Scientist: The target is a DUF3806 domain-containing protein from Halieaceae, possibly just one domain of it. What is the site like?

Colleague: It combines an exposed strand, neighbouring helices and loops near the target's N-terminus. The structures and effects we discuss all come from computation, and none from experiment.

Scientist: The target sequence is MASAQLIDKRVTALNPLDRQYMDVQRQALNELTLRYYGGRCCRSEAELDYLQRLLDDGHVTPDQTRELQAMGVALGDLLATELDMHWVVYEDIKGRSRALRLGETENYLFPVTMIARRHEGGDRTPVINIYQQAFAAIEAARPPLPFEEPPKDAR

The starting minibinder, 73 residues long, is MKPAVLSKSYDKLPDADAVKKRLAAKLKKRGIKYKNIKAYFRIEEVKGKGLQYFLYLAFDVDDLEKAKKIKLD

In silico complex, binder last:
């Protein structure tokens, strides 16, 4: 696959293998939440309690990178729903990652590693706070809609 | 012309247009021809710092080696 453009990044839709892998991640996480708590992550803030309990109860430990990243996918799914973002593949010279894009803007969030990077390094910030920080960061980056603000500050 | 990318991380969302204008001024002051300055953000977790805004400015230049020495502010 060759690009005709000299660009520093490439952003594309998830391919079928990306989608399948993410579905495996979602299924693996839901097997844990079903087993221990009787419920599934459902793209609502209620799921954040399941994620926190998995960590607090020791069912996912800081060295379980695959499970921590599956939790990051669930966090990303919630953020995508609440903030109207969508999953993309973000690829540059450093590698290929899954990211959330804010509409058609050039603002990208990387939720898959947000829980993992903190917990692998011993940071025990509650999952709800991690979610809230990401939410606030995206809202700060969101461009104003033409009819949401007074006309005098219209860009 | 050759592609260049400069980046900087911030604790708060920077004004991307202001940073672009300052870069354009720095390029012009140094006699570097350029075009197509585009901005994008990575909002990503950094160990020990939390979420950071990584601003990337991508542009084309005639003198990549001089452009690489420019610091974003």
């Amino acid at each position: 696959m060759a690009s005709a453009q000299l660009i520093d990044k490439r952003v594309t839709a998830l391919n079928p293998l990306d989608r399948q892998y993410m579905d495996v991640q979602r299924q693996a996480l839901n097997e844990l939440t079903l087993r221990y708590y009787g419920g599934r992550c459902c793209r609502s803030e209620a799921e954040l309690d399941y994620l926190q309990r998995l960590l607090d109860d020791g069912h996912v430990t800081p060295d379980q990178t695959r499970e921590l990243q599956a939790m990051g996918v669930a966090l990303g799914d919630l953020l995508a729903t609440e903030l109207d973002m969508h999953w993309v593949v973000y690829e540059d010279i450093k590698g290929r990652s899954r990211a959330l894009r804010l509409g058609e803007t050039e603002n990208y969030l990387f939720p898959v590693t947000m829980i993992a990077r903190r917990h692998e390094g011993g940071d025990r910030t509650p999952v709800i706070n991690i979610y809230q920080q990401a939410f606030a960061a995206i809202e700060a980056a969101r461009p104003p809609l033409p009819f949401e603000e007074p006309p005098k500050d219209a860009r | 012309m050759k592609p260049a990318v400069l980046s900087k991380s911030y604790d708060k969302l920077p004004d991307a247009d202001a940073v672009k204008k300052r870069l354009a001024a720095k390029l012009k002051k140094r006699g570097i021809k350029y075009k197509n300055i585009k901005a994008y953000f990575r909002i990503e977790e950094v160990k020990g710092k939390g979420l950071q805004y990584f601003l990337y400015l991508a542009f084309d230049v005639d003198d990549l080696e001089k452009a690489k020495k420019i610091k974003l502010d």

How do they meet?

Colleague: The binder's second strand pairs with the target's backbone at Glu106, Tyr108 and Phe110. Its third strand lies against the target's helices.

Scientist: The first round puts isoleucine in place of Leu51, on that third strand.

Colleague: That is predicted to impair binding. Both side chains touch the target's Met114, Gln133 and Ala134, so the contacts don't explain it. The starting design remains the incumbent, our best so far.

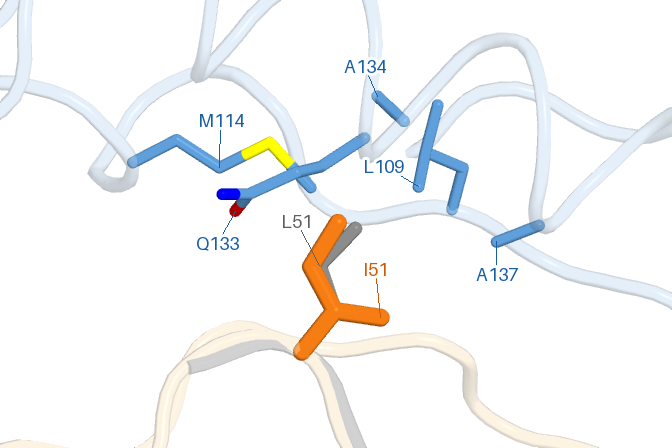
Isoleucine (orange) in place of Leu51 (gray), near the target's Met114, Gln133 and Ala134 (blue). Only one of the repeated predictions is pictured each time, with dashes for its possible hydrogen bonds; the text goes by what most predictions agree on, which may be fewer bonds.

Scientist: What about proline in place of Leu13, in a loop?

Colleague: A predicted loss, so leucine stays. It covers the target's Ala140 and Ala141, whereas proline reaches only Ala140, probably burying less nonpolar surface.

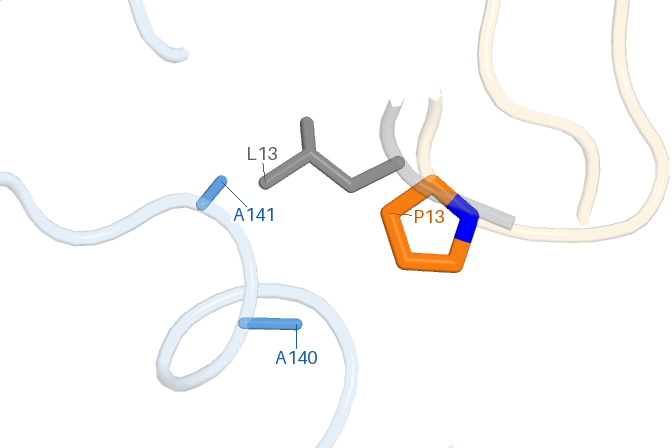
Proline in place of Leu13, beside the target's Ala140 and Ala141.

Scientist: And tryptophan in place of Glu45, on the second strand?

Colleague: The modelled interaction gets stronger, giving a new incumbent. Glutamate's salt bridge to the target's Arg118 goes, but tryptophan keeps the Met114 contact and the backbone hydrogen bond to Arg117, and adds Thr125, Ile130 and Gln133. Filling that partly nonpolar space apparently outweighs the charge pair.

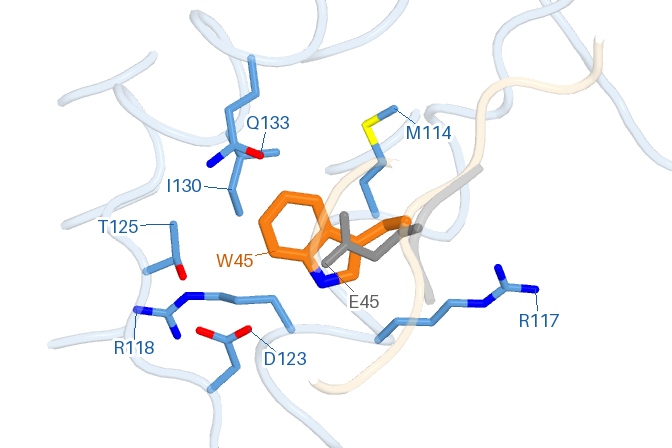
Tryptophan in place of Glu45, among the target's Met114, Arg117, Arg118 and Ile130.

Scientist: Tryptophan in place of Tyr40, earlier on that strand?

Colleague: The prediction is essentially unchanged, and tyrosine stays. Tryptophan trades the target's Asp8 for Tyr108 and Tyr90, hydrogen-bonding to the latter, while binder Tyr53 loses its hydrogen bond to the target's Ala137. These may cancel out.

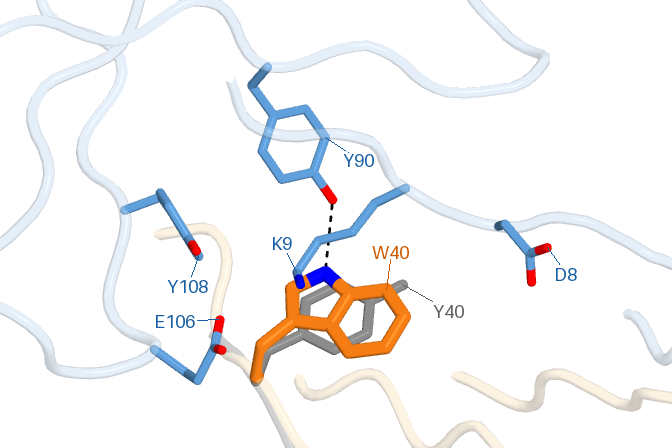
Tryptophan in place of Tyr40, near the target's Asp8, Tyr90 and Tyr108.

Scientist: How does arginine in place of Trp45 fare?

Colleague: It is far less likely to bind, by the model, which finds no reliable placement. Presumably losing the ring's packing and bringing positive charge near the target's Arg117 and Arg118 both hurt. Tryptophan stays.

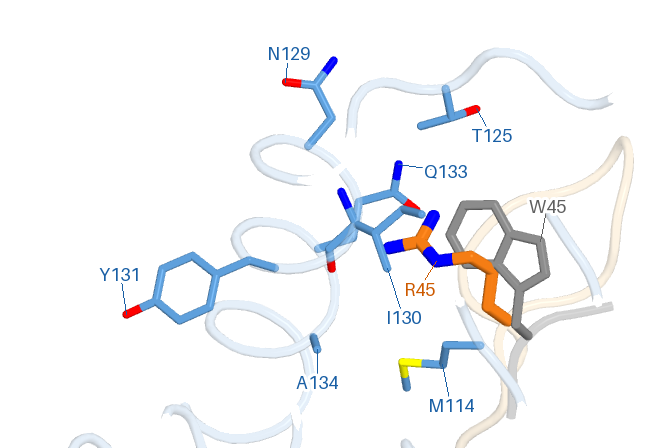
Arginine in place of Trp45, overlaid on the earlier pose by the target's Met114, Ile130 and Gln133.

Scientist: Isoleucine in place of Pro3, on the first strand?

Colleague: A large predicted loss, and proline stays. Proline only grazes the target's Ala4. Isoleucine contacts Ala4 and Gln5, and a backbone hydrogen bond forms nearby, but binder Tyr40, Trp45 and Lys47 each lose a contact. The new contacts may come at the expense of the main interface.

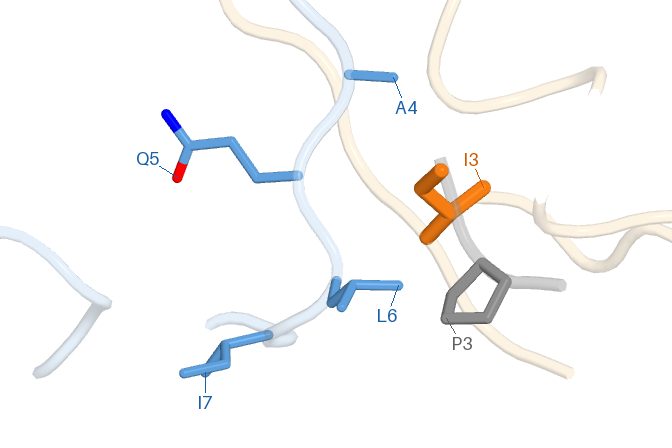
Isoleucine in place of Pro3, beside the target's Ala4 and Gln5.

Scientist: Now a combination: glutamate in place of Tyr40, tyrosine in place of Phe41 and glycine in place of Tyr56.

Colleague: The predicted effect is negative, so none is kept. Glu40 forms a salt bridge with the target's Lys9 but sits near the like-charged Glu106. Tyr41 preserves the strand pairing, and Gly56 makes no lasting contact. The binder shifts, and its Arg42 loses a salt bridge to the target's Asp92. No single substitution can be blamed.

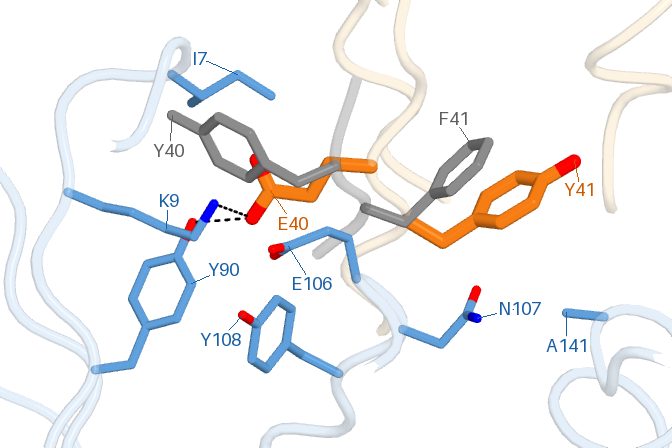
Glutamate in place of Tyr40 and tyrosine in place of Phe41, near the target's Lys9, Glu106 and Asn107.

Scientist: Isoleucine in place of Glu44, within the paired strand?

Colleague: The modelled interaction gets much weaker. Isoleucine still touches the target's Phe110, but the salt bridge to Arg117 disappears and the binder shifts. That charge pair likely helps anchor it. Glutamate stays.

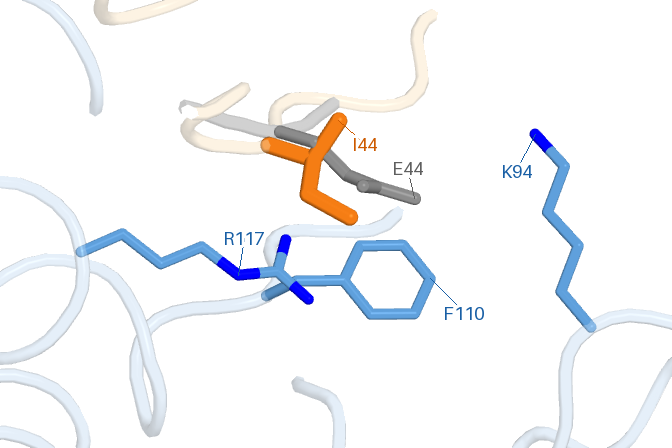
Isoleucine in place of Glu44, by the target's Phe110 and Arg117.

Scientist: Tryptophan in place of Gly50, on the third strand?

Colleague: That is predicted to impair binding severely, so glycine stays. It only brushes the target's Gln133, and the variant has no dependable docking position. There may be no room for a ring, or the backbone may need glycine's flexibility.

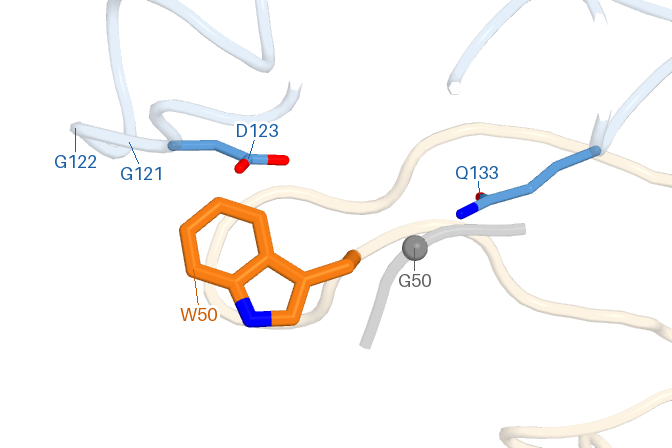
Tryptophan in place of Gly50, near the target's Asp123 and Gln133.

Scientist: Take tyrosine in place of Glu44, phenylalanine in place of Leu51 and isoleucine in place of Tyr53.

Colleague: Together they give a large predicted loss and no credible complex, so the incumbent stands. They remove the groups that bond to the target's Arg117 and Ala137 and add bulk near Gln133, but their effects can't be separated.

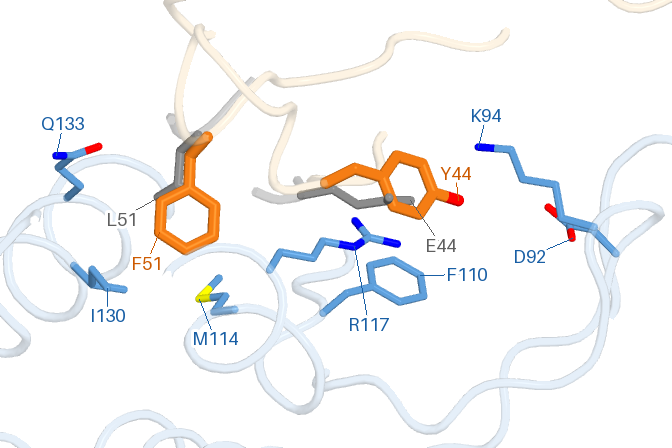
Tyrosine in place of Glu44 and phenylalanine in place of Leu51, overlaid on the earlier pose near the target's Phe110, Arg117 and Gln133.

Scientist: Valine in place of Ile43, in the paired strand?

Colleague: That is predicted to improve binding, and it becomes the incumbent. Both residues pair with the target's Tyr108 and Phe110 and rest on Leu109. Losing one carbon seems to let the binder reseat: its Leu13 moves from the target's Ala141 to Ala136 and Ala137, and its Val5 reaches the target's Leu6, though its Tyr40 leaves Asp8 and Lys9.

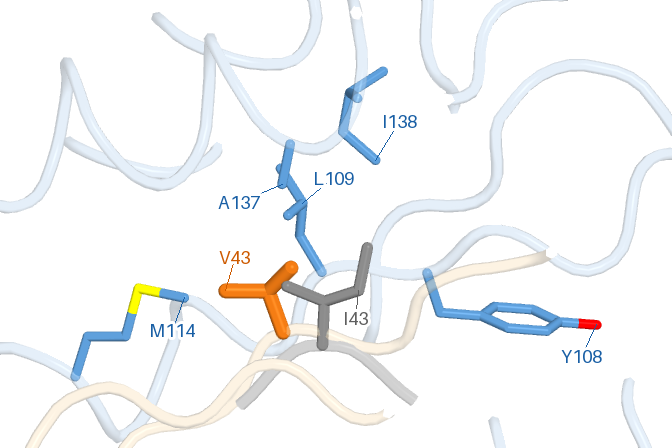
Valine in place of Ile43, near the target's Tyr108, Leu109 and Ala137.

Scientist: What of glycine in place of Ala4, leucine in place of Phe41 and aspartate in place of Tyr56?

Colleague: A predicted gain, and all three carry forward. Leu41 keeps the backbone bonds to the target's Asn107 and Tyr108 and touches Ala137 instead of Ala141. Gly4 makes little contact, while Asp56 meets the target's Ile7 as tyrosine does. Binder Val5 also reaches Ile7. The credit belongs to the set.

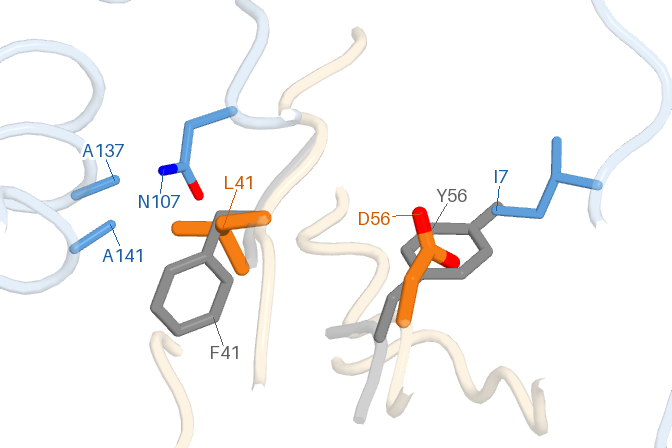
Leucine in place of Phe41 and aspartate in place of Tyr56, near the target's Ile7, Asn107 and Ala137.

Scientist: Proline in place of Leu64, in the binder's second helix?

Colleague: The predicted effect is about neutral, and leucine stays. It only skims the target's Ala4 and proline makes no steady contact, so little seems to be at stake at the interface.

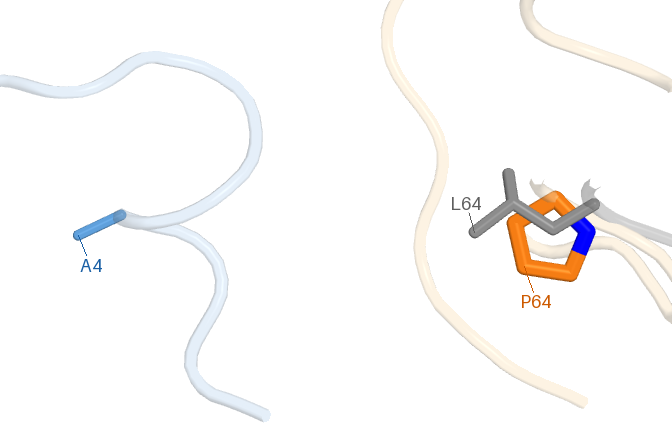
Proline in place of Leu64, near the target's Ala4.

Scientist: Threonine in place of Val43?

Colleague: By the model, it is much less likely to bind, with no trustworthy placement. Threonine has valine's shape but would put a hydroxyl against the target's Leu109. Since isoleucine and valine both dock, the position probably needs a nonpolar side chain. Valine stays.

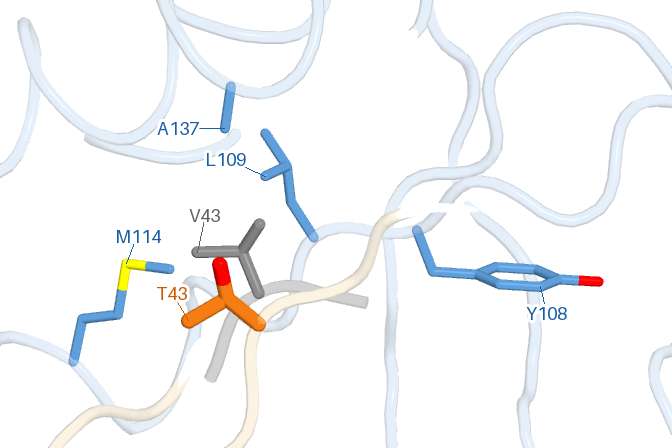
Threonine in place of Val43, overlaid on the earlier pose by the target's Tyr108 and Leu109.

Scientist: Asparagine in place of Phe59, on the third strand?

Colleague: The modelled interaction gets weaker, so phenylalanine stays. Its faint contact with the target's Ala4 goes, and binder Asp56 loses the target's Ile7. The ring may mainly support the binder's own structure.

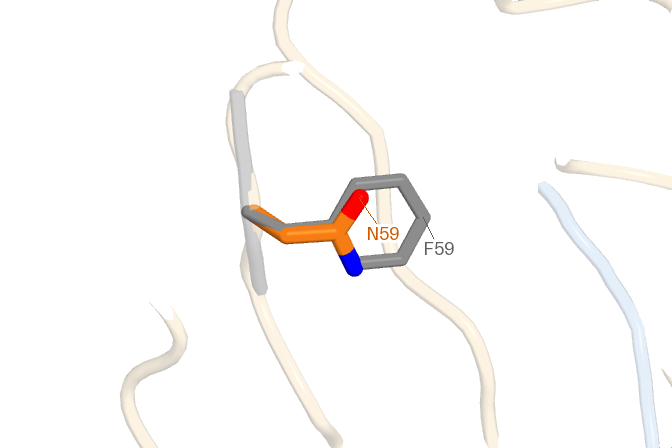
Asparagine in place of Phe59, with the old binder overlaid on the new pose and no target residue close enough to draw.

Scientist: Consider phenylalanine in place of Leu41, glutamine in place of Tyr53 and leucine in place of Phe59.

Colleague: The predicted effect is negative, and the incumbent holds. Phe41 touches the target's Ala141 rather than Ala137, Gln53 keeps Ala137, and Leu59 has no steady contact. The binder shifts, gaining a salt bridge from its Lys38 to the target's Glu106 but losing contacts from its Val5, Leu13 and Arg42. Which substitution is responsible is unclear.

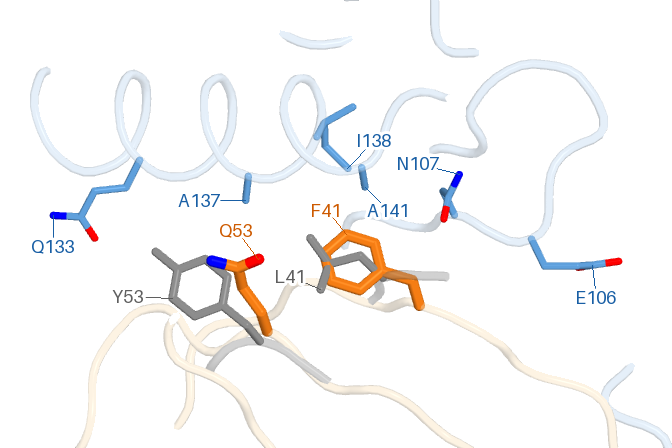
Phenylalanine in place of Leu41 and glutamine in place of Tyr53, near the target's Asn107, Ala137 and Ala141.

Scientist: And phenylalanine in place of Leu13, phenylalanine in place of Tyr40 and glutamine in place of Arg42?

Colleague: A large predicted loss, with no convincing complex. Arg42 lies across the target's Tyr90, Tyr108 and Phe110, which shorter, uncharged glutamine may cover poorly. But the changes facing the target's Ala137 and Glu106 could matter too. None is kept.

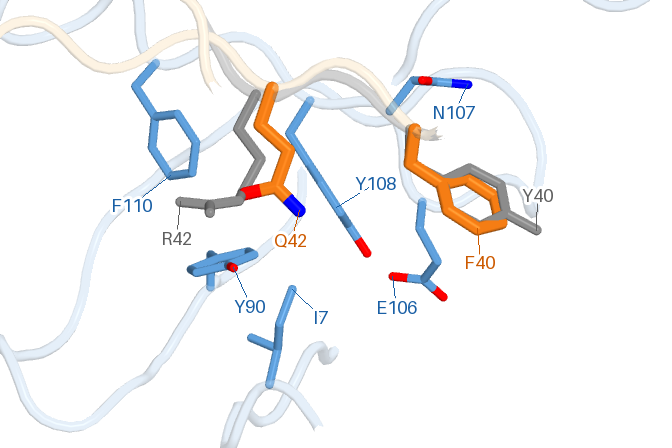
Glutamine in place of Arg42 and phenylalanine in place of Tyr40, overlaid on the earlier pose near the target's Tyr90, Glu106 and Tyr108.

Scientist: Which design comes out best overall?

Colleague: The one carrying Gly4, Leu41, Val43, Trp45 and Asp56. It is predicted to bind far better than the start, with a confidently modelled interface. Its sequence is MKPGVLSKSYDKLPDADAVKKRLAAKLKKRGIKYKNIKAYLRVEWVKGKGLQYFLDLAFDVDDLEKAKKIKLD

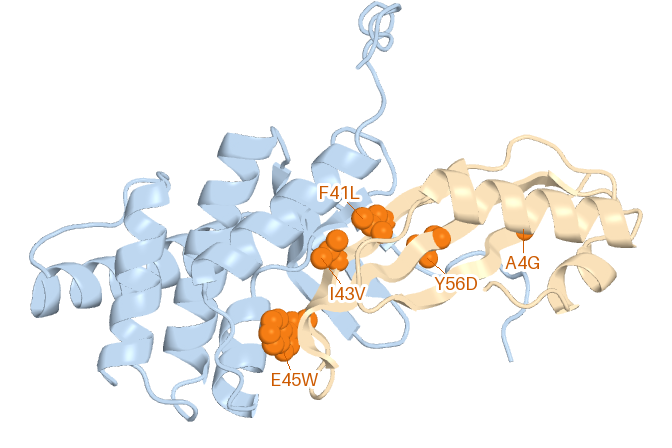
The final complex, with the target pale blue, the binder pale orange and side chains that differ from the start as orange spheres.

Scientist: So what does this target want from a binder?

Colleague: The predictions favor a strand, binder positions 41 to 45, paired with the target's backbone at Asn107, Tyr108 and Phe110. It should carry a small nonpolar residue at 43 against Leu109, an acid at 44 for Arg117 and Lys94, and a large aromatic at 45 between Met114, Arg118 and Ile130. They also favor leucines at binder positions 13 and 51 against the helices. Leu41 and Arg42 belong to the best design but are never tested alone.

The predictions argue against a polar group at 43, losing the acid at 44, positive charge at 45 and bulk at 50. They also favor leaving the binder's Pro3 and Phe59 alone, although both hardly touch the target.